# Fitting a minibinder to a Streptomyces nucleoside deaminase

The site on this Streptomyces nucleoside deaminase posed a problem of mixed chemistry. Along a helix and its neighboring loops, valines, a proline and a tryptophan lay among charged and polar side chains. A binder had to cover the greasy surface without stranding those polar groups away from water.

Target sequence: MAARTKGAPDPAWKPDPVVSHWAMRQALDQAAYAARTGQLPFGACVIRGVELIGTGHNTVLTDQDVSGHAEINALRAACAKTDEIDLHGCVLYTSCEPCPMCLTACYWARVSGIVYAAKAADATQAGFRQLPNAPAHLSILATAGTRLAGGLMRDEGCRILTNWSATANWSGHQGAYQNDALRQRDSRTAE

Starting binder, 63 residues: MSAEELLEELAELMVEKRGFSSVEEAKEYVRERFEKYKPLAKGPEELEELYKVIIQGMMEDLQ

Structure prediction before any mutation:
Amino acid sequence: MAARTKGAPDPAWKPDPVVSHWAMRQALDQAAYAARTGQLPFGACVIRGVELIGTGHNTVLTDQDVSGHAEINALRAACAKTDEIDLHGCVLYTSCEPCPMCLTACYWARVSGIVYAAKAADATQAGFRQLPNAPAHLSILATAGTRLAGGLMRDEGCRILTNWSATANWSGHQGAYQNDALRQRDSRTAE
Amino acid sequence: MSAEELLEELAELMVEKRGFSSVEEAKEYVRERFEKYKPLAKGPEELEELYKVIIQGMMEDLQ
Repeated sequence: MAARTKGAPDPAWKPDPVVSHWAMRQALDQAAYAARTGQLPFGACVIRGVELIGTGHNTVLTDQDVSGHAEINALRAACAKTDEIDLHGCVLYTSCEPCPMCLTACYWARVSGIVYAAKAADATQAGFRQLPNAPAHLSILATAGTRLAGGLMRDEGCRILTNWSATANWSGHQGAYQNDALRQRDSRTAE
Repeated sequence: MSAEELLEELAELMVEKRGFSSVEEAKEYVRERFEKYKPLAKGPEELEELYKVIIQGMMEDLQ
């Protein structure tokens, strides 16, 4: 009840259920594509009203770019398409809860909302190294009036992560993204 | 079911539950919603799926 009594400060934040379902499917398709091509399985897109203005998937491995997260790539694509750096009124959809880097990039882009499928805890359970958001990171969004919501198509988001982890080669560059628990399990198996 | 078949079912419910005067009037209203969201889809296959999503959401709202 308490969350409803505050009211939304921006009508564009209240994303249309048609748009949000469609947009999350686009983000999840980008994640699945990354997974099928041996890249880290994360995807995102940016929506303005009823227009897809940017998509992205993780390119950390292929571009040797530690900041090549799906969210960053989707924001870059959206800014390039619109020839603007101000994405107010837009909503970012992402396959997994954004890390502090991506959450802060959304702040600078002034997106009005962020919606994710899988939670950071789901990624951790699947074996990925995660940098959790501290309260200070979340307060940046609240100060900016940017909404953050999760769980949209969460089961599909989780499946993409667990399928990739179960079939992926964690050797090489992927070790930077494997968490301690999975690394210990893999060491015991290899021995 | 095709989007057209689902549209027929939805339009019948709209006549029954929302005071539309005819199935054709209800279909016209739904087709205006299709036009609103059309930019989301990139081709005929995606457009068909998009229309099904729209129709199914509207049917759920009626029930």

All structures and outcomes here came from computational prediction, and none was confirmed by experiment.

The starting binder used its second and third helices. From helix 2, Y37 hydrogen-bonded to target D16 and lay against V18, V19 and V50, with P39 and L40 adding contacts nearby. Helix 3 met target V18, H21 and W22. Each trial made one mutation in the baseline, the best design up to that point.

## Trial 1: L50I

Binder L50, in helix 3, rested against target W22. Replacing it with isoleucine was predicted to impair binding, and the variant had no reliable docked position. Isoleucine has the same volume as leucine but branches at the beta carbon, which may have suited the helix or the tryptophan's flat ring less well.

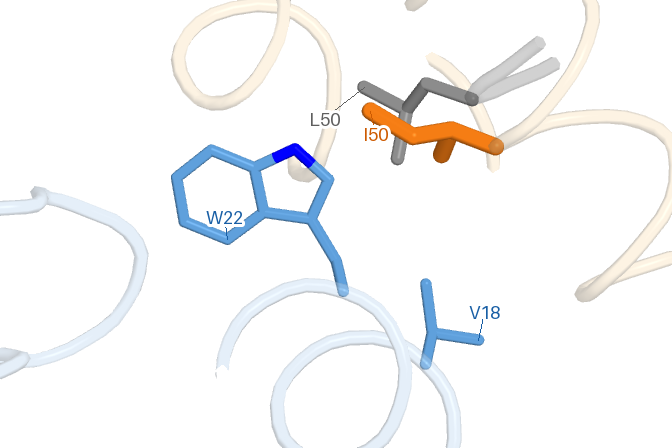
L50I near target V18 and W22, with the old side chain gray, the new one orange and target residues blue. Here and below, any dashes link polar atoms that lie close in one sampled model; the text goes by what most predictions agree on, which may be fewer bonds.

## Trial 2: R33M

R33, in binder helix 2, only grazed target V18. With methionine there, the modelled interface was essentially unchanged. M33 made no consistent contact with the target, suggesting that the position was too peripheral for a hydrophobic side chain to help.

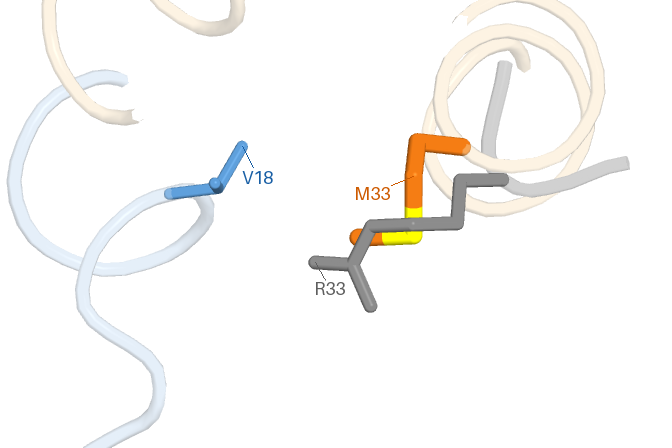
R33M shown with target V18.

## Trial 3: K42L

The binder's loop residue K42 brushed target L52. Its mutation to leucine was computed to be unfavorable, and the complex could not be modelled with confidence. Two leucines might seem natural partners, but this loop may have been better served by a flexible, water-loving side chain.

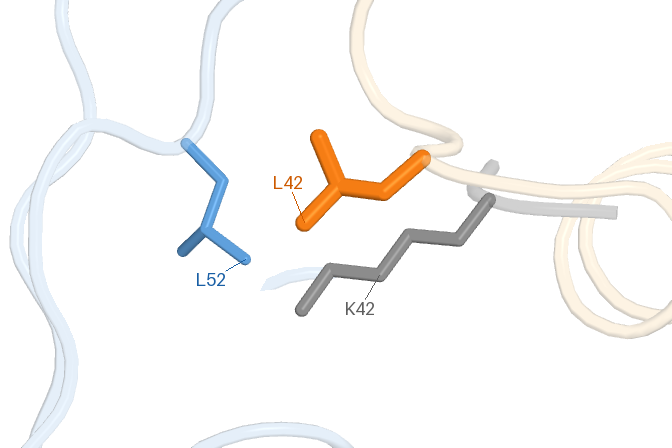
K42L shown with target L52.

## Trial 4: K36G

K36, in binder helix 2, made marginal contact with target D16 and V50. The modelled interface deteriorated sharply with glycine in its place, leaving no dependable binding arrangement. Such light contacts hardly explained the loss. Glycine may have loosened the helix beside Y37, and it also removed a positive charge near D16.

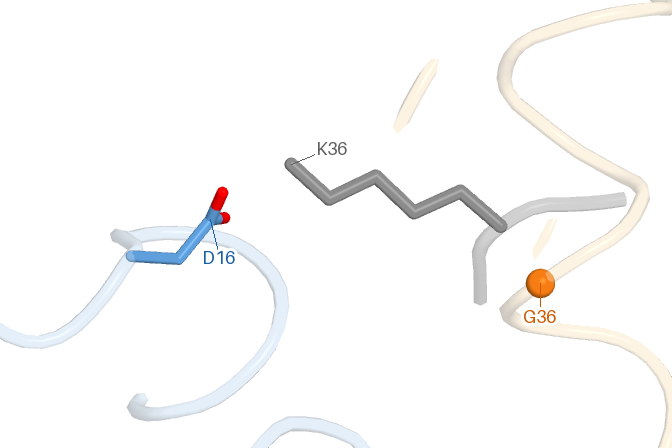
The K36G variant laid onto the earlier design's pose, with target D16.

## Trial 5: P39K

Binder P39, in helix 2, sat against target V50. Lysine at this position was predicted to impair binding. The variant's placement was uncertain, but a rigid nonpolar ring plausibly suited the neighboring valine better than a long charged chain did.

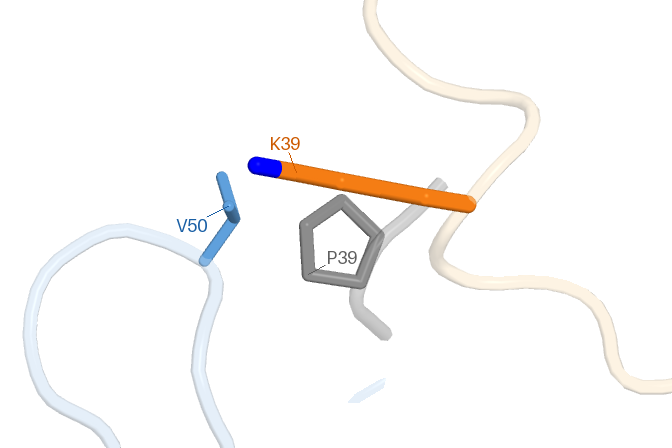
P39K shown with target V50.

## Trial 6: P39E

The same proline, packed against target V50, was next changed to glutamate. This mutation was computed to be unfavorable, again without a trustworthy pose. Since both charges fared poorly, the likelier cause was the loss of proline's nonpolar surface or its restraint on the backbone.

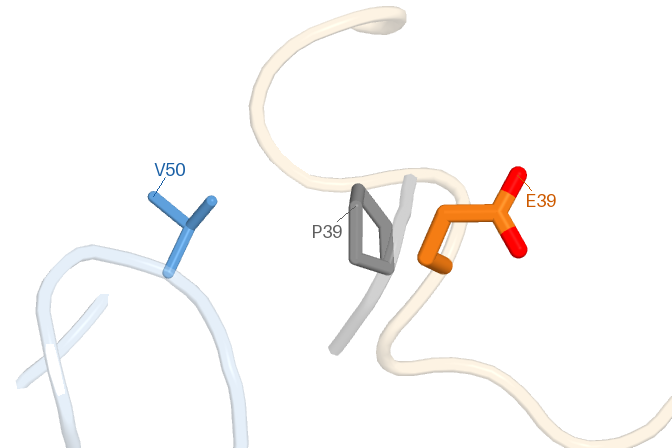
The P39E variant laid onto the earlier design's pose, with target V50.

## Trial 7: L40I

L40, in binder helix 2, touched target V19, W22 and V50, and also made a backbone hydrogen bond with W22. Isoleucine was predicted to impair binding severely, and no convincing complex emerged. Moving the branch toward the backbone probably spoiled a fit that involved three target residues at once.

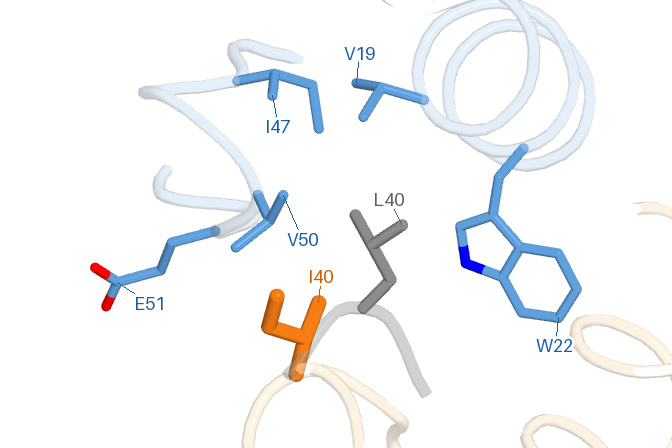
The L40I variant laid onto the earlier design's pose, with target V19, W22, I47, V50 and E51.

## Trial 8: L40V

Valine was then tried in place of binder L40, amid target V19, W22 and V50. The modelled interface deteriorated, and the binder's position was left in doubt. Valine shares isoleucine's beta branch and is shorter, so it may also have lacked the shape to fill this space.

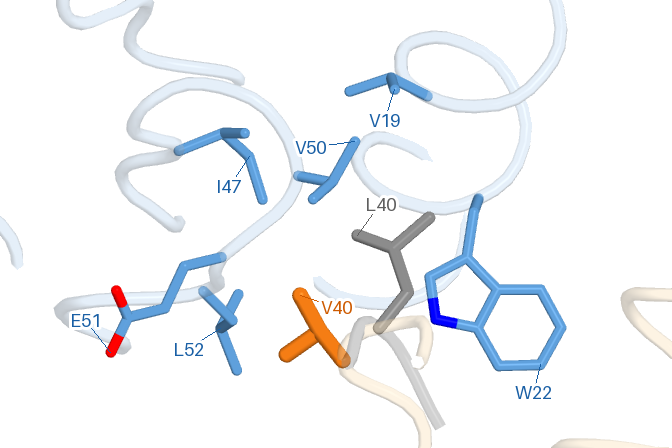
The L40V variant laid onto the earlier design's pose, with target V19, W22, I47, V50, E51 and L52.

## Trial 9: I54L

Binder I54, in helix 3, leaned on target V18. Changing it to leucine was computed to be strongly favorable, and this variant became the baseline.

L54 still touched V18, but the binder shifted on the target. Binder L50 now reached V18 too, while E49 gained a hydrogen bond to target H21 and a salt bridge with R25. In exchange, Y37 and P39 lost their packing on target V50, and E46 lost its packing on W22. Leucine's shape probably let helix 3 settle more closely around V18, bringing the glutamate within reach of polar partners.

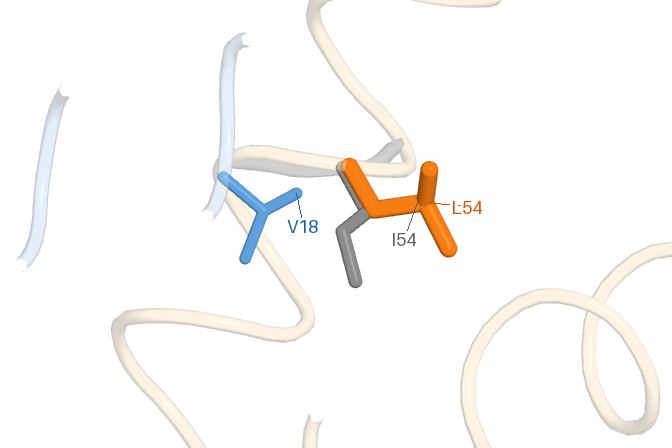
I54L with target V18, the old binder laid onto the new pose.

## Trial 10: L40I

In the baseline carrying L54, binder L40 still contacted target V19, W22 and V50. Isoleucine in this setting was predicted to impair binding. I40 packed against W22 and V50 and made a backbone hydrogen bond with W22, but it missed V19. That suggested leucine's more distant branch was needed to span all three.

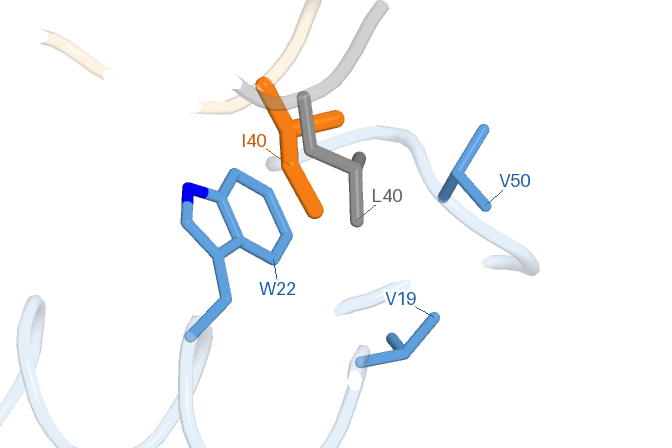
L40I shown with target V19, W22 and V50.

## Trial 11: L40K

Lysine was next substituted for binder L40, against target V19, W22 and V50. The mutation was computed to be highly unfavorable, and the docking became unreliable. Lysine has length but lacks leucine's forked nonpolar tip, and its charge would probably be costly to bury among these residues.

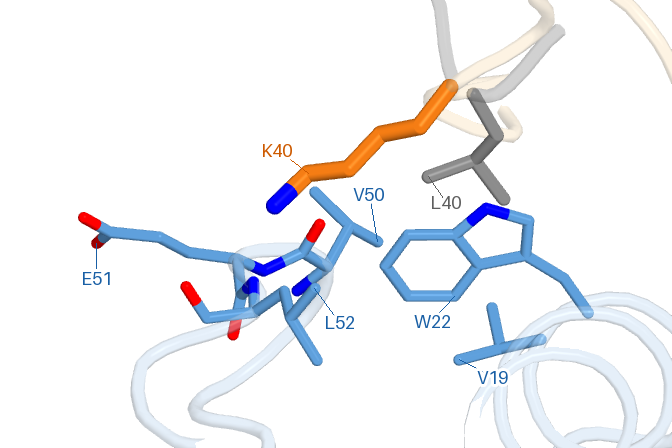
The L40K variant laid onto the earlier design's pose, with target V19, W22, V50, E51 and L52.

## Trial 12: E46A

E46, in binder helix 3, now only skimmed target W22 and Q26. When it was shortened to alanine, the modelled interface deteriorated greatly.

A46 retained a faint contact with W22, and binder P39 returned to target V50. However, E49 lost its bonds to target H21 and R25, and L50 lost V18, undoing the contacts gained with I54L. E46 may therefore have helped orient helix 3, although its own light contacts did not show how.

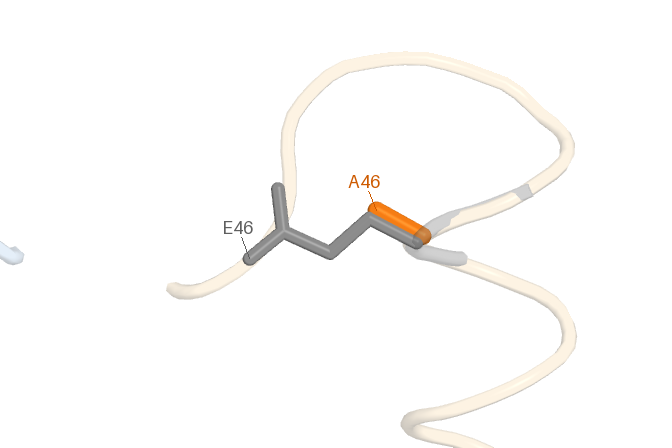
E46A, with the old binder laid onto the new pose and no target residue close enough to draw.

## Trial 13: L40V

Binder L40, the contact for target V19, W22 and V50, was changed to valine with L54 present. The predicted result was a large impairment of binding, with no well-defined complex. As in the starting design, a short, beta-branched side chain seemed unable to reproduce leucine's fit.

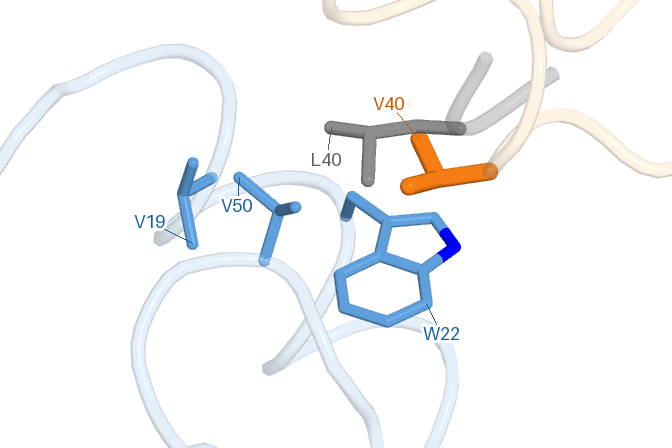
L40V shown with target V19, W22 and V50.

## Trial 14: G57S

G57, in binder helix 3, had no lasting contact with the target. Serine was predicted to improve binding, and it joined L54 in the baseline. S57 packed against target P17, apparently filling a small gap at the edge of the interface. Serine also favors helices more than glycine does, which may have contributed.

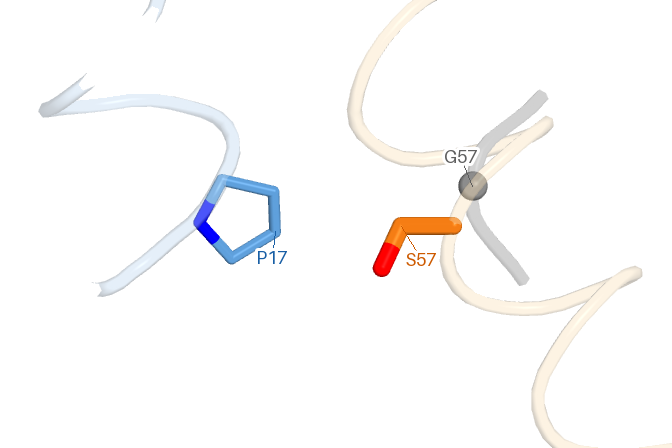
G57S shown with target P17.

## Trial 15: L13K

L13, in binder helix 1, did not steadily touch the target. Its mutation to lysine was computed to be about neutral and was not kept. K13 made no regular contact either, consistent with a position outside the binding face.

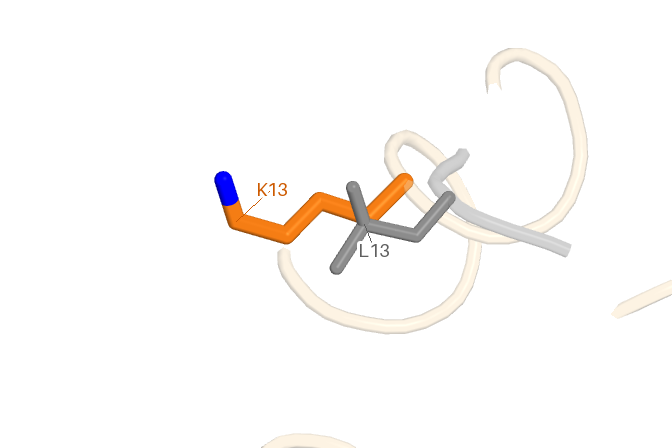
L13K, with no target residue close enough to draw.

## The final design

The best design overall carried I54L and G57S. Its interface was confidently modelled, and its predicted binding was greatly improved over the start.

Final binder: MSAEELLEELAELMVEKRGFSSVEEAKEYVRERFEKYKPLAKGPEELEELYKVLIQSMMEDLQ

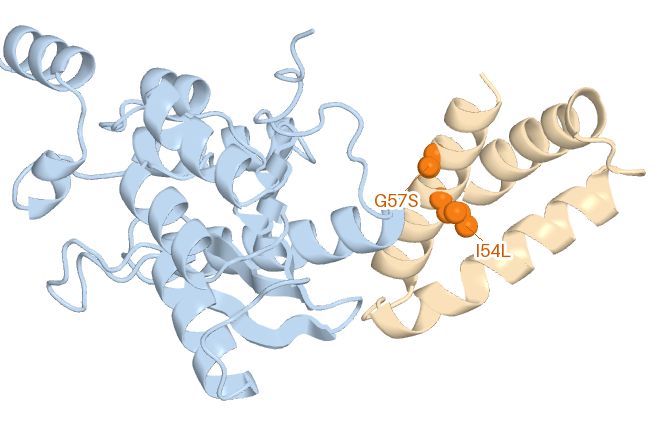
The whole final complex, with the target pale blue, the binder pale orange and side chains that differ from the start as orange spheres.

## What this target wants from a binder

The predictions favored precisely shaped hydrophobic contacts on target V18, V19 and W22. Leucine was preferred at binder position 40, against V19 and W22, at 50, against V18 and W22, and at 54, against V18. Isoleucine fared worse at all three, as did valine and lysine at 40. Beta branching was not excluded everywhere, since binder V53 packed against target P17, V18 and H21.

Polar contacts bordered this core in the favored model. Binder Y37 covered target V18 and V19 while hydrogen-bonding to D16, and the acidic E49 engaged H21 and R25. Neither was mutated, so their roles rested on modelled contacts alone. At position 57, a small serine against target P17 was preferred to glycine.

The predictions also favored caution at the rim. They argued against glycine for binder K36, either charge for P39, leucine for K42 and alanine for E46, even though several of these residues made only light contact with the target.